# Nanobody mutations against a Leptospiraceae STAS domain-containing protein

Target, a STAS domain-containing protein from Leptospiraceae: MEIKDLDYNIQYDEATKTVKFTGSIRLQNLPAYEPIKLFLRDVAKLCQGALLTMDFRELQFVNSSGITTLSMFIIDSRKSATYQIKIKGSLNVSWQSKSLSNFKKLWDQVVLEIS

Starting nanobody, numbered sequentially along its chain: EVQLLESGGGLVQPGGSLRLSCAASGFDFLLFPLSWVRQAPGKGPEWVSGIGNFDGDTYYADSVQGRFTISRDNSKNTLYLQMNSLRAEDTAVYYCARVDDYWYDGSGWSATIDSRGQGTLVTVSS

In silico complex, binder last:
């Protein structure tokens, strides 16, 4: 499963149950994020009873609506509680130092792996 | 349904203070950046101040920097604007707004608004 765009890529690898984000995501508004929201919902269906890894280490930028979209996914995942989430992040990427901490505040069972 | 209800406007003398409130409902308040926007009589909308999601950073237009303070109480789903040292040019209808994104136009910050309330009138006059 993949979303491919000129400026970013989102790819799910079933073998590792990992969704990897790369590039820069700066969509116009929250409704423009609906395809990404639906993609993550479909990934979650494939990860029932397992550990979903969300790899942000190569996502250099995401705007406010993107952070909101990712945050909503974390909340929805907590409410369903049918899989666990591990987040891979980087201290060298400016948006991640605060936003990944906020994701763990939304669901304290999220495992953060920051390098 | 997104609802934003402003209150706290009124008539105040120059140099005075007012505190505006915005009660929010119908969405996950914590997850959204928020702004105050104002519209003076006969003028277009002017972005005043913004605050990021969660316990986010605050942003101000140059015209209000140092005089106005934006804050949010996420436990009460309420946005505030403390306005001090008010001037006649601050006279406007003030709107609470839910924000899609912030952007910088080379001289100042602004926001893309997805929803706003009905507004509360602030009049600064002797």
């Amino acid at each position: 499963m993949e979303i491919k765009d000129l400026d970013y890529n989102i790819q799910y690898d079933e073998a590792t149950k990992t969704v990897k984000f790369t590039g820069s995501i700066r969509l116009q508004n929250l409704p423009a994020y609906e395809p990404i929201k639906l993609f993550l919902r479909d990934v979650a269906k494939l990860c029932q009873g397992a550990l979903l890894t969300m790899d942000f280490r190569e996502l250099q930028f995401v705007n406010s609506s993107g952070i909101t979209t990712l945050s909503m996914f974390i909340i929805d995942s907590r409410k369903s509680a049918t899989y666990q989430i591990k987040i891979k992040g980087s201290l060298n990427v400016s948006w991640q130092s605060k936003s990944l901490s906020n994701f763990k505040k939304l669901w304290d069972q999220v495992v953060l792996e920051i390098s | 349904e997104v609802q934003l209800l402003e209150s706290g406007g009124g008539l105040v003398q120059p140099g005075g203070s007012l505190r505006l409130s915005c009660a929010a409902s119908g969405f996950d308040f914590l997850l959204f950046p928020l702004s105050w926007v104002r519209q003076a009589p006969g003028k277009g909308p002017e972005w005043v101040s913004g605050i990021g999601n969660f316990d986010g950073d605050t942003y101000y237009a140059d015209s209000v920097q140092g005089r106005f303070t934006i804050s949010r109480d996420n436990s009460k789903n309420t946005l505030y604007l403390q306005m001090n040292s008010l001037r006649a040019e601050d006279t406007a209808v003030y709107y609470c707004a839910r924000v899609d994104d912030y952007w910088y136009d080379g001289s100042g910050w602004s926001a893309t608004i997805d929803s706003r309330g009905q507004g509360t009138l602030v009049t600064v006059s002797s």

All structures and binding effects described here were predicted by computation, and none was measured.

## Phe32 to Asn, Asn53 to Thr, Phe54 to Tyr

Mutating the binder's phenylalanine 32 to asparagine, asparagine 53 to threonine and phenylalanine 54 to tyrosine was predicted to compromise binding. Phe32 in CDR1 had rested against target Leu30, Thr68 and Met72, and Phe54 in CDR2 against target Asn102 and Leu106. The variant could not be placed reliably, so lost hydrophobic packing was only a possible cause. The starting nanobody remained the working design.

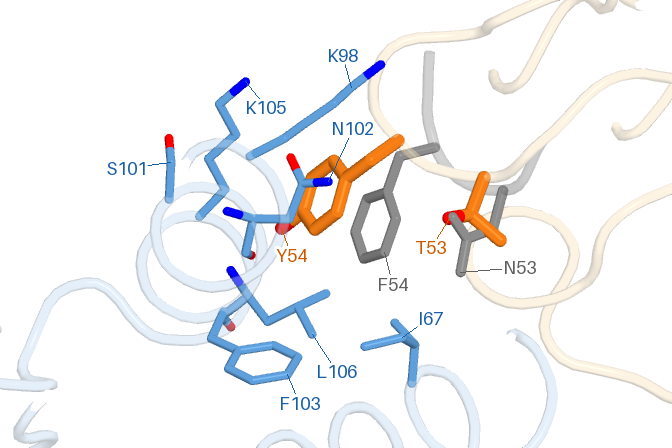
Phenylalanine 54 to tyrosine and asparagine 53 to threonine, overlaid on the earlier pose, with old side chains gray, new ones orange and target residues, including Ile67, Asn102 and Leu106, blue. Here and below, any dashes link polar atoms that lie close in one sampled model; the text goes by what most predictions agree on, which may be fewer bonds.

## Asp28 to Ile, Leu31 to Ile

With aspartate 28 to isoleucine and leucine 31 to isoleucine, predicted affinity improved greatly. Asp28 had lacked a steady partner, whereas Ile28 reached target Ile75. Ile31 kept leucine's backbone hydrogen bond to target Thr68 and its packing against Ser71, Met72, Ile75 and Leu106, and added packing against Thr68. Both plausibly covered this largely hydrophobic helical surface better, and they entered the working design together.

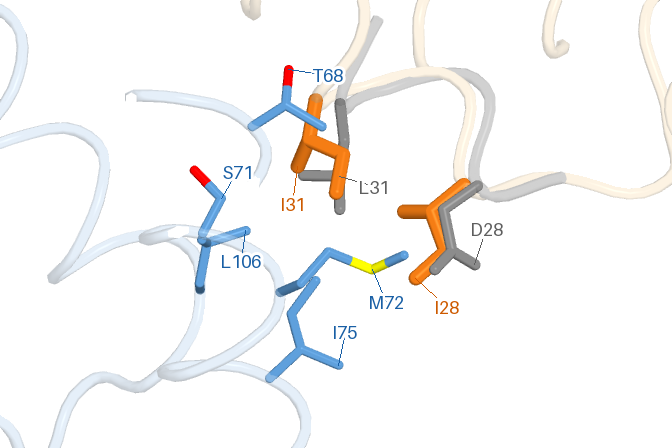
Leucine 31 to isoleucine and aspartate 28 to isoleucine beside target Thr68, Met72 and Ile75.

## Phe32 to Ser, Gly56 to Gln

Phenylalanine 32 to serine with glycine 56 to glutamine gave a worse predicted binder. Ser32 lost the ring's contacts with target Leu30 and Thr68, while Gln56 met target Lys98 and hydrogen-bonded to Ser99. The lost packing may have outweighed these gains, and neither mutation was kept.

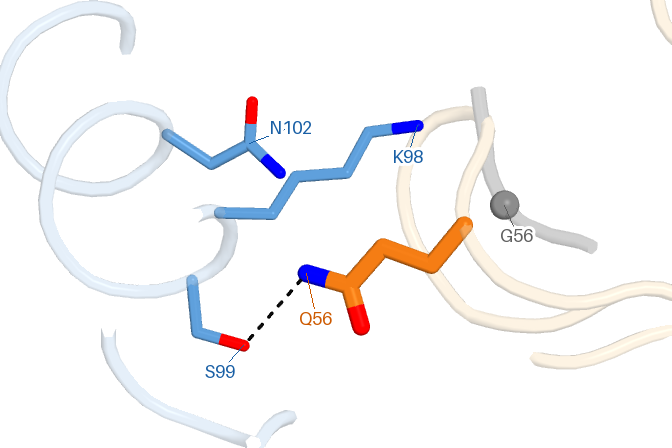
Glycine 56 to glutamine beside target Lys98, Ser99 and Asn102.

## Pro33 to Leu, Phe54 to Leu, Asp101 to Asn

The computed effect of proline 33 to leucine, phenylalanine 54 to leucine and aspartate 101 to asparagine was strongly unfavorable. Pro33 had grazed target Ser64 and Thr68, and Asp101 in CDR3 had hydrogen-bonded to target Asn63. No dependable pose emerged to explain the loss, and the design was dropped.

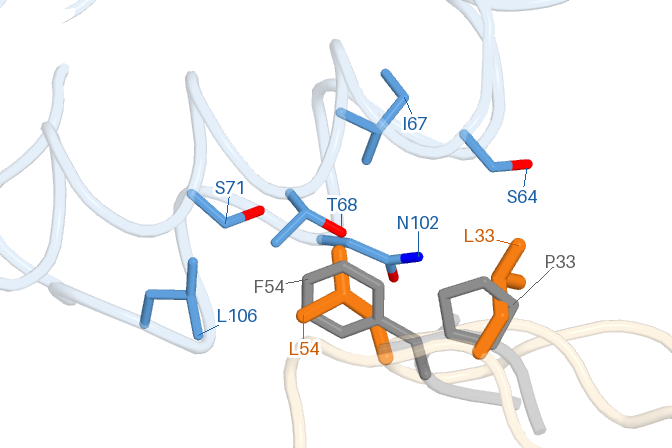
Phenylalanine 54 to leucine and proline 33 to leucine near target Ser64, Thr68 and Leu106.

## Phe54 to Leu

With phenylalanine 54 to leucine alone, the nanobody was expected to bind about equally well. Leu54 retained contact with target Asn102 and Leu106, reached Ile67 and Phe103, and bonded to Asn102 through its backbone. The patch apparently accepted either hydrophobic side chain, but the added contacts brought no clear benefit, and Phe54 stayed.

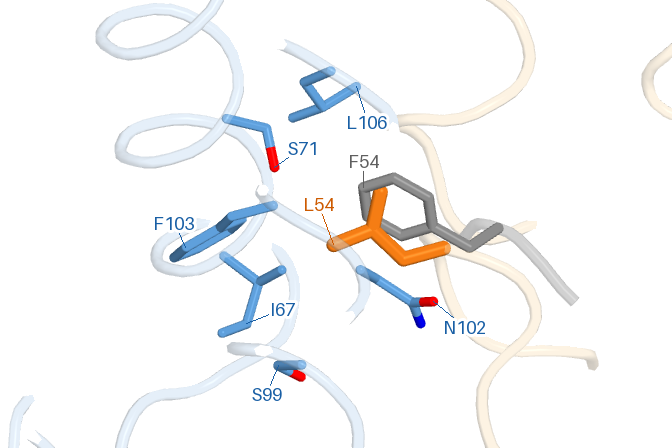
Phenylalanine 54 to leucine among target Ile67, Asn102, Phe103 and Leu106.

## Asn53 to Gly, Asp101 to Met

Asparagine 53 to glycine with aspartate 101 to methionine was a large predicted loss. The original side chains had hydrogen-bonded to target Thr68 and Asn63, respectively. Removing those anchors may have mattered, although the variant's placement was uncertain. Neither mutation was adopted.

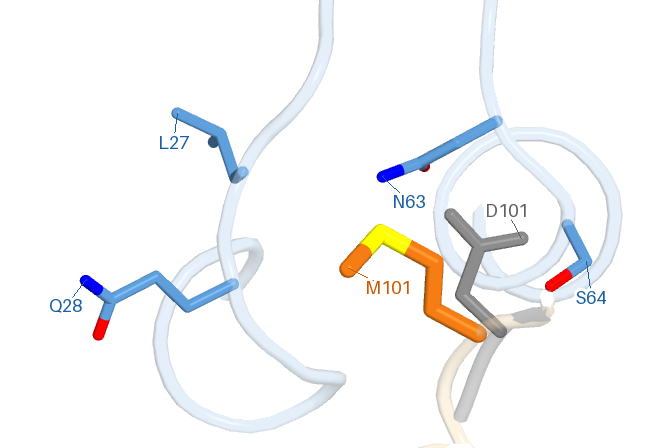
Aspartate 101 to methionine near target Leu27, Gln28, Asn63 and Ser64.

## Asp100 to Asn

Changing aspartate 100 to asparagine was predicted to improve binding. Asn100 preserved packing against target Asn29 and backbone hydrogen bonds with Ser65, but the bond to the target's Leu30 backbone disappeared, as did binder Asp101's bond to target Asn63. The contacts did not explain the gain, though a neutral amide may have been easier to bury than a charge. Asn100 joined the working design.

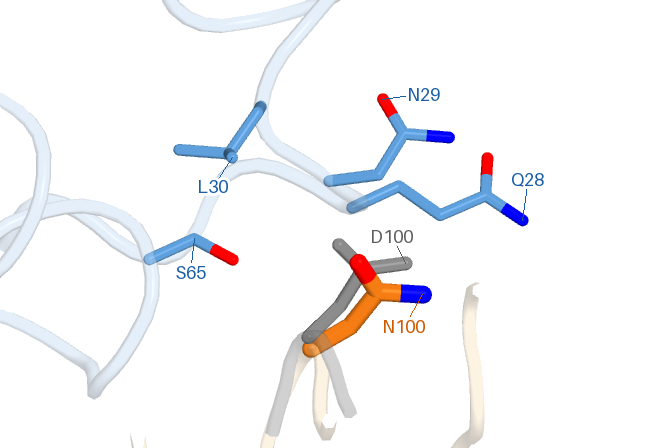
Aspartate 100 to asparagine beside target Asn29, Leu30 and Ser65.

## Asp101 to Met

For aspartate 101 to methionine alone, modelled affinity declined sharply. Asp101 had lain against target Asn63, and the variant found no convincing pose. The longer, nonpolar side chain seemed poorly accommodated in this version of CDR3, so aspartate stayed.

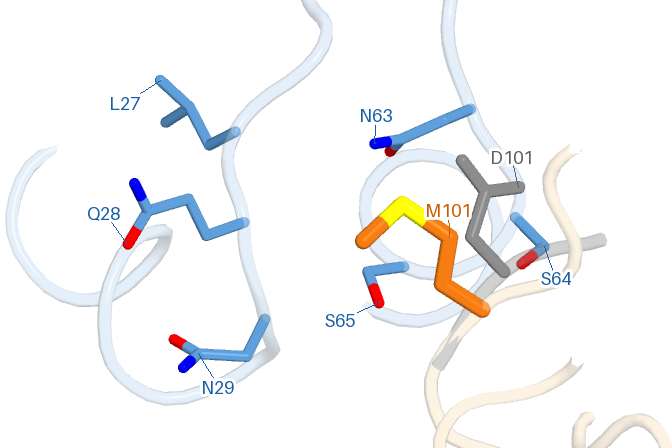
Aspartate 101 to methionine near target Gln28, Asn63 and Ser65.

## Asn100 to Ser, Asp101 to Ser

Asparagine 100 to serine with aspartate 101 to serine made a far worse predicted binder. Ser100 still touched target Asn29 but lost the backbone-to-backbone bond with Ser65. Ser101 traded packing against target Asn63 for a bond to the Gln28 backbone. The short side chains may have let the loop shift, and both were discarded.

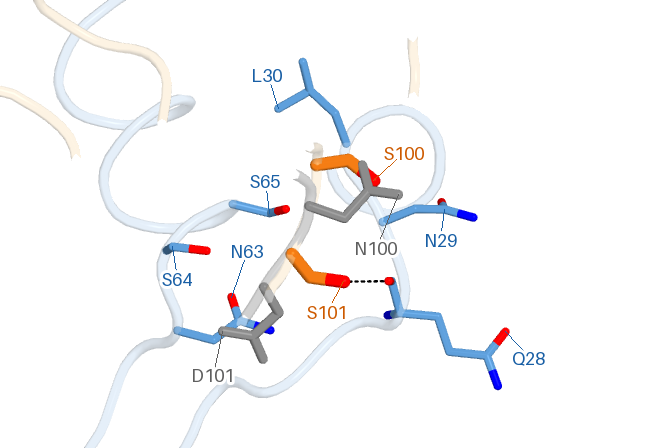
Asparagine 100 to serine and aspartate 101 to serine beside target Gln28, Asn63 and Ser65.

## Ile31 to Trp, Asp55 to Tyr

Isoleucine 31 to tryptophan with aspartate 55 to tyrosine was computed to be highly unfavorable. Ile31 had nestled against the target's helices, and the Asp55 backbone had bonded to target Lys98. Tryptophan may have been too bulky, but no reliable pose supported that reading. The working design stood.

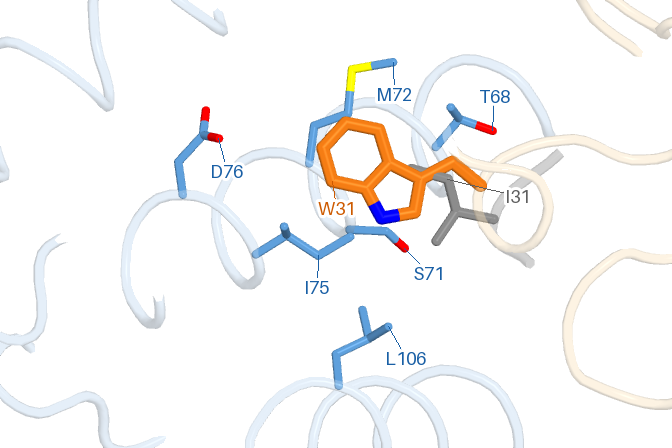
Isoleucine 31 to tryptophan, overlaid on the earlier pose, near target Ser71, Met72 and Ile75.

## Ile31 to Asn, Asn100 to Trp, Tyr102 to Phe

With isoleucine 31 to asparagine, asparagine 100 to tryptophan and tyrosine 102 to phenylalanine, the nanobody was expected to bind far worse. The mutations made a hydrophobic contact polar, added bulk near target Asn29 and Ser65, and removed a hydroxyl from a residue that only brushed target Ser64. The design had no trustworthy pose to suggest which mattered, and was set aside.

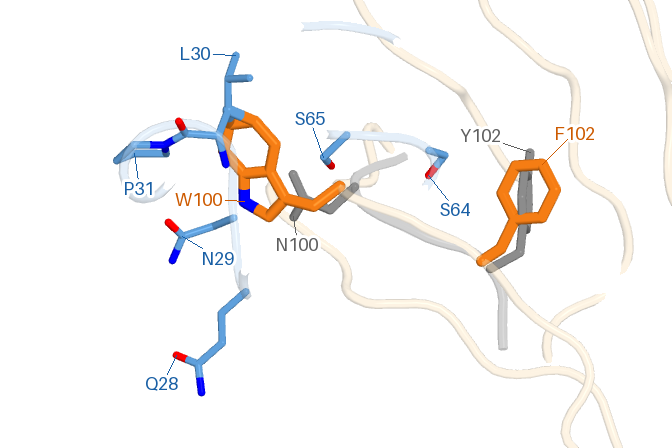
Asparagine 100 to tryptophan and tyrosine 102 to phenylalanine near target Asn29, Ser64 and Ser65.

## Ile31 to Leu, Gly56 to Gln

Isoleucine 31 to leucine with glycine 56 to glutamine amounted to a large loss in predicted binding. Leu31 no longer packed against target Thr68 or Met72. New hydrogen bonds, from Gln56 to target Ser99 and from Asn53 to target Ser64 and Thr68, did not compensate. Isoleucine's branching probably fitted better, although Gln56 was never tested alone and could have contributed. Neither mutation was kept.

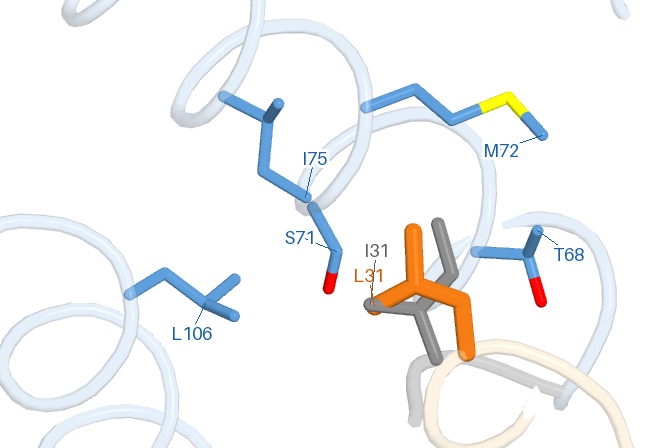
Isoleucine 31 to leucine against target Thr68, Met72 and Ile75.

## Pro33 to Ala, Asp101 to Met, Tyr102 to Asp

Mutating proline 33 to alanine, aspartate 101 to methionine and tyrosine 102 to aspartate was predicted to improve binding greatly. Where Tyr102 had skimmed target Ser64, Asp102 formed a salt bridge with target Arg26 and lay against Asn63. Met101 bonded to target Ser64 through its backbone, while Ala33 made little contact. Binder Asn53 gained contacts with target Ser64 and Ile67, and the Asn100 backbone lost its bonds to target Ser65.

Since Met101 alone had been harmful, its new neighbors probably let CDR3 settle differently, perhaps drawn by the charge pair. All three mutations entered the working design.

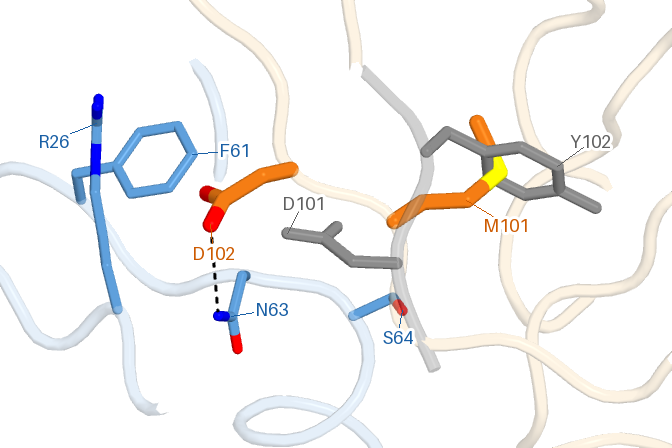
Aspartate 101 to methionine and tyrosine 102 to aspartate beside target Arg26, Asn63 and Ser64.

## Asn53 to Gly, Phe54 to Leu

For asparagine 53 to glycine with phenylalanine 54 to leucine, predicted affinity fell steeply. Gly53 gave up hydrogen bonds to target Thr68 and the Ser64 backbone, along with packing against Ile67, while Leu54 still met target Asn102 and Leu106. Because Leu54 had been neutral in an earlier design, losing Asn53 was the likelier cause. The pair was dropped.

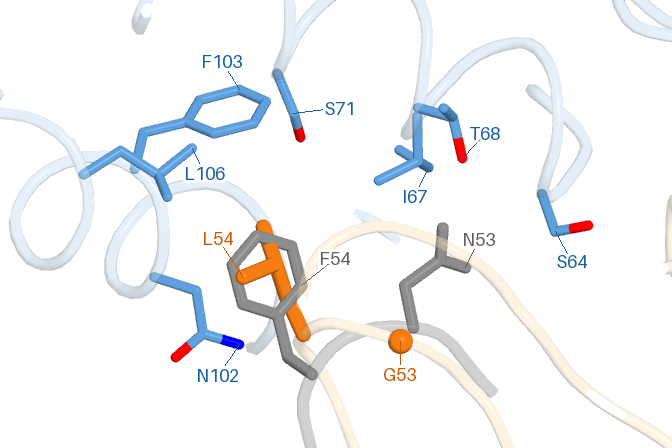
Phenylalanine 54 to leucine and asparagine 53 to glycine near target Ser64, Thr68 and Leu106.

## Asn53 to Val, Met101 to Ser

Asparagine 53 to valine with methionine 101 to serine produced a much worse modelled binder. Val53 touched target Ile67 but could not replace the amide's hydrogen bonds. Ser101 bonded to target Leu27 and Asn63, while binder Asn100 lost its bonds to target Leu27, Gln28 and Ser64. Either mutation could have upset this polar network, and neither was retained.

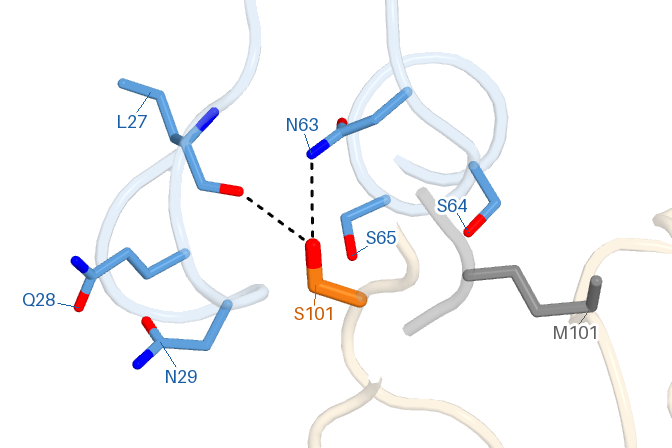
Methionine 101 to serine, with the old binder overlaid on the new pose, near target Leu27, Asn63 and Ser64.

## Asn53 to Ser, Asp102 to Leu, Trp103 to Asp

The predicted effect of asparagine 53 to serine, aspartate 102 to leucine and tryptophan 103 to aspartate was unfavorable. Ser53 and Leu102 scarcely reached the target. Asp103 took over the salt bridge to target Arg26 and still met Phe61, but lacked tryptophan's packing against Asn63 and Ser64. The relocated charge may have softened the loss, but the working design was unchanged.

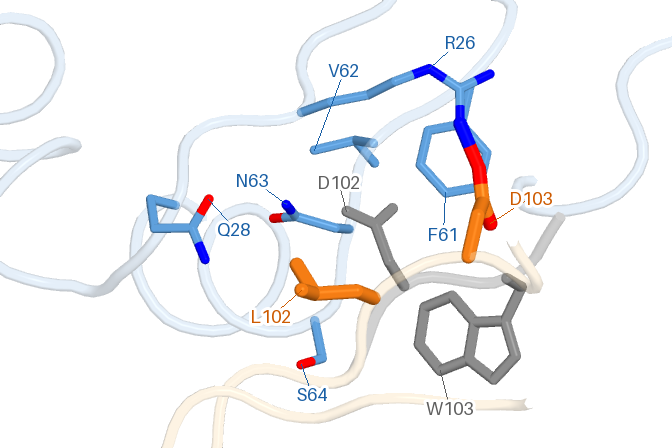
Tryptophan 103 to aspartate and aspartate 102 to leucine beside target Arg26, Phe61 and Asn63.

## Ala33 to Ile, Phe54 to Asp, Trp103 to Leu

With alanine 33 to isoleucine, phenylalanine 54 to aspartate and tryptophan 103 to leucine, the nanobody was expected to bind much worse. Added bulk near target Ser64, a charge beside Leu106 and reduced cover over Phe61 were all plausible causes, but the pose was too uncertain to distinguish them. None was carried forward.

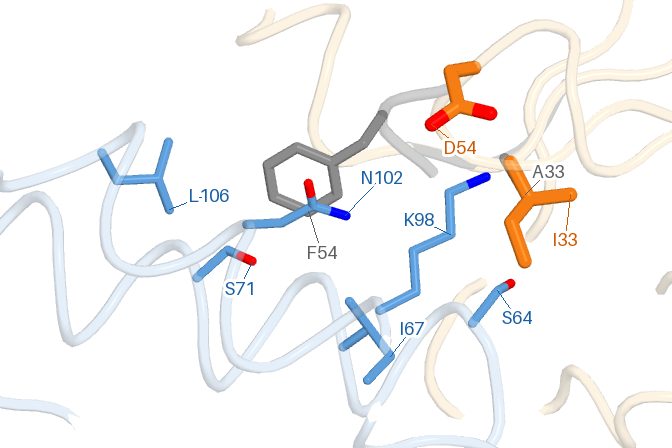
Phenylalanine 54 to aspartate and alanine 33 to isoleucine, overlaid on the earlier pose, near target Ser64, Asn102 and Leu106.

## The final design and the target's preferences

The best design carried Ile28, Ile31, Ala33, Asn100, Met101 and Asp102. It had a confidently modelled interface and was predicted to bind far better than the starting nanobody.

Final sequence: EVQLLESGGGLVQPGGSLRLSCAASGFIFLIFALSWVRQAPGKGPEWVSGIGNFDGDTYYADSVQGRFTISRDNSKNTLYLQMNSLRAEDTAVYYCARVNMDWYDGSGWSATIDSRGQGTLVTVSS

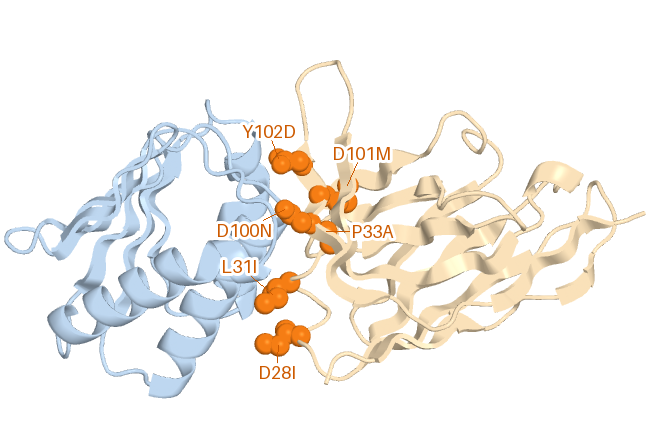
The final complex, with the target pale blue, the binder pale orange and side chains that differ from the start as orange spheres.

Against the target's helices, the predictions favored hydrophobic binder residues: isoleucines at 28 and 31 near target Ile75, phenylalanine at 32 against target Leu30 and Met72, and phenylalanine or leucine at 54 against target Leu106. They also favored asparagine at 53, bridging target Ser64 and Thr68. Every design that replaced it fared worse, though always alongside other mutations.

Against the target's loops, they favored a neutral, hydrogen-bonding asparagine at binder position 100, an acidic residue at 102 within reach of target Arg26, and tryptophan at 103 over target Phe61, with binder Tyr104 also leaning on Arg26. Met101 was favored only in company with Ala33 and Asp102. On evidence mostly from combined mutations, the predictions argued against bulky or polar residues at 31, small polar ones at 32, large ones at 33, a charge at 54, and changing 101 without regard to its neighbors.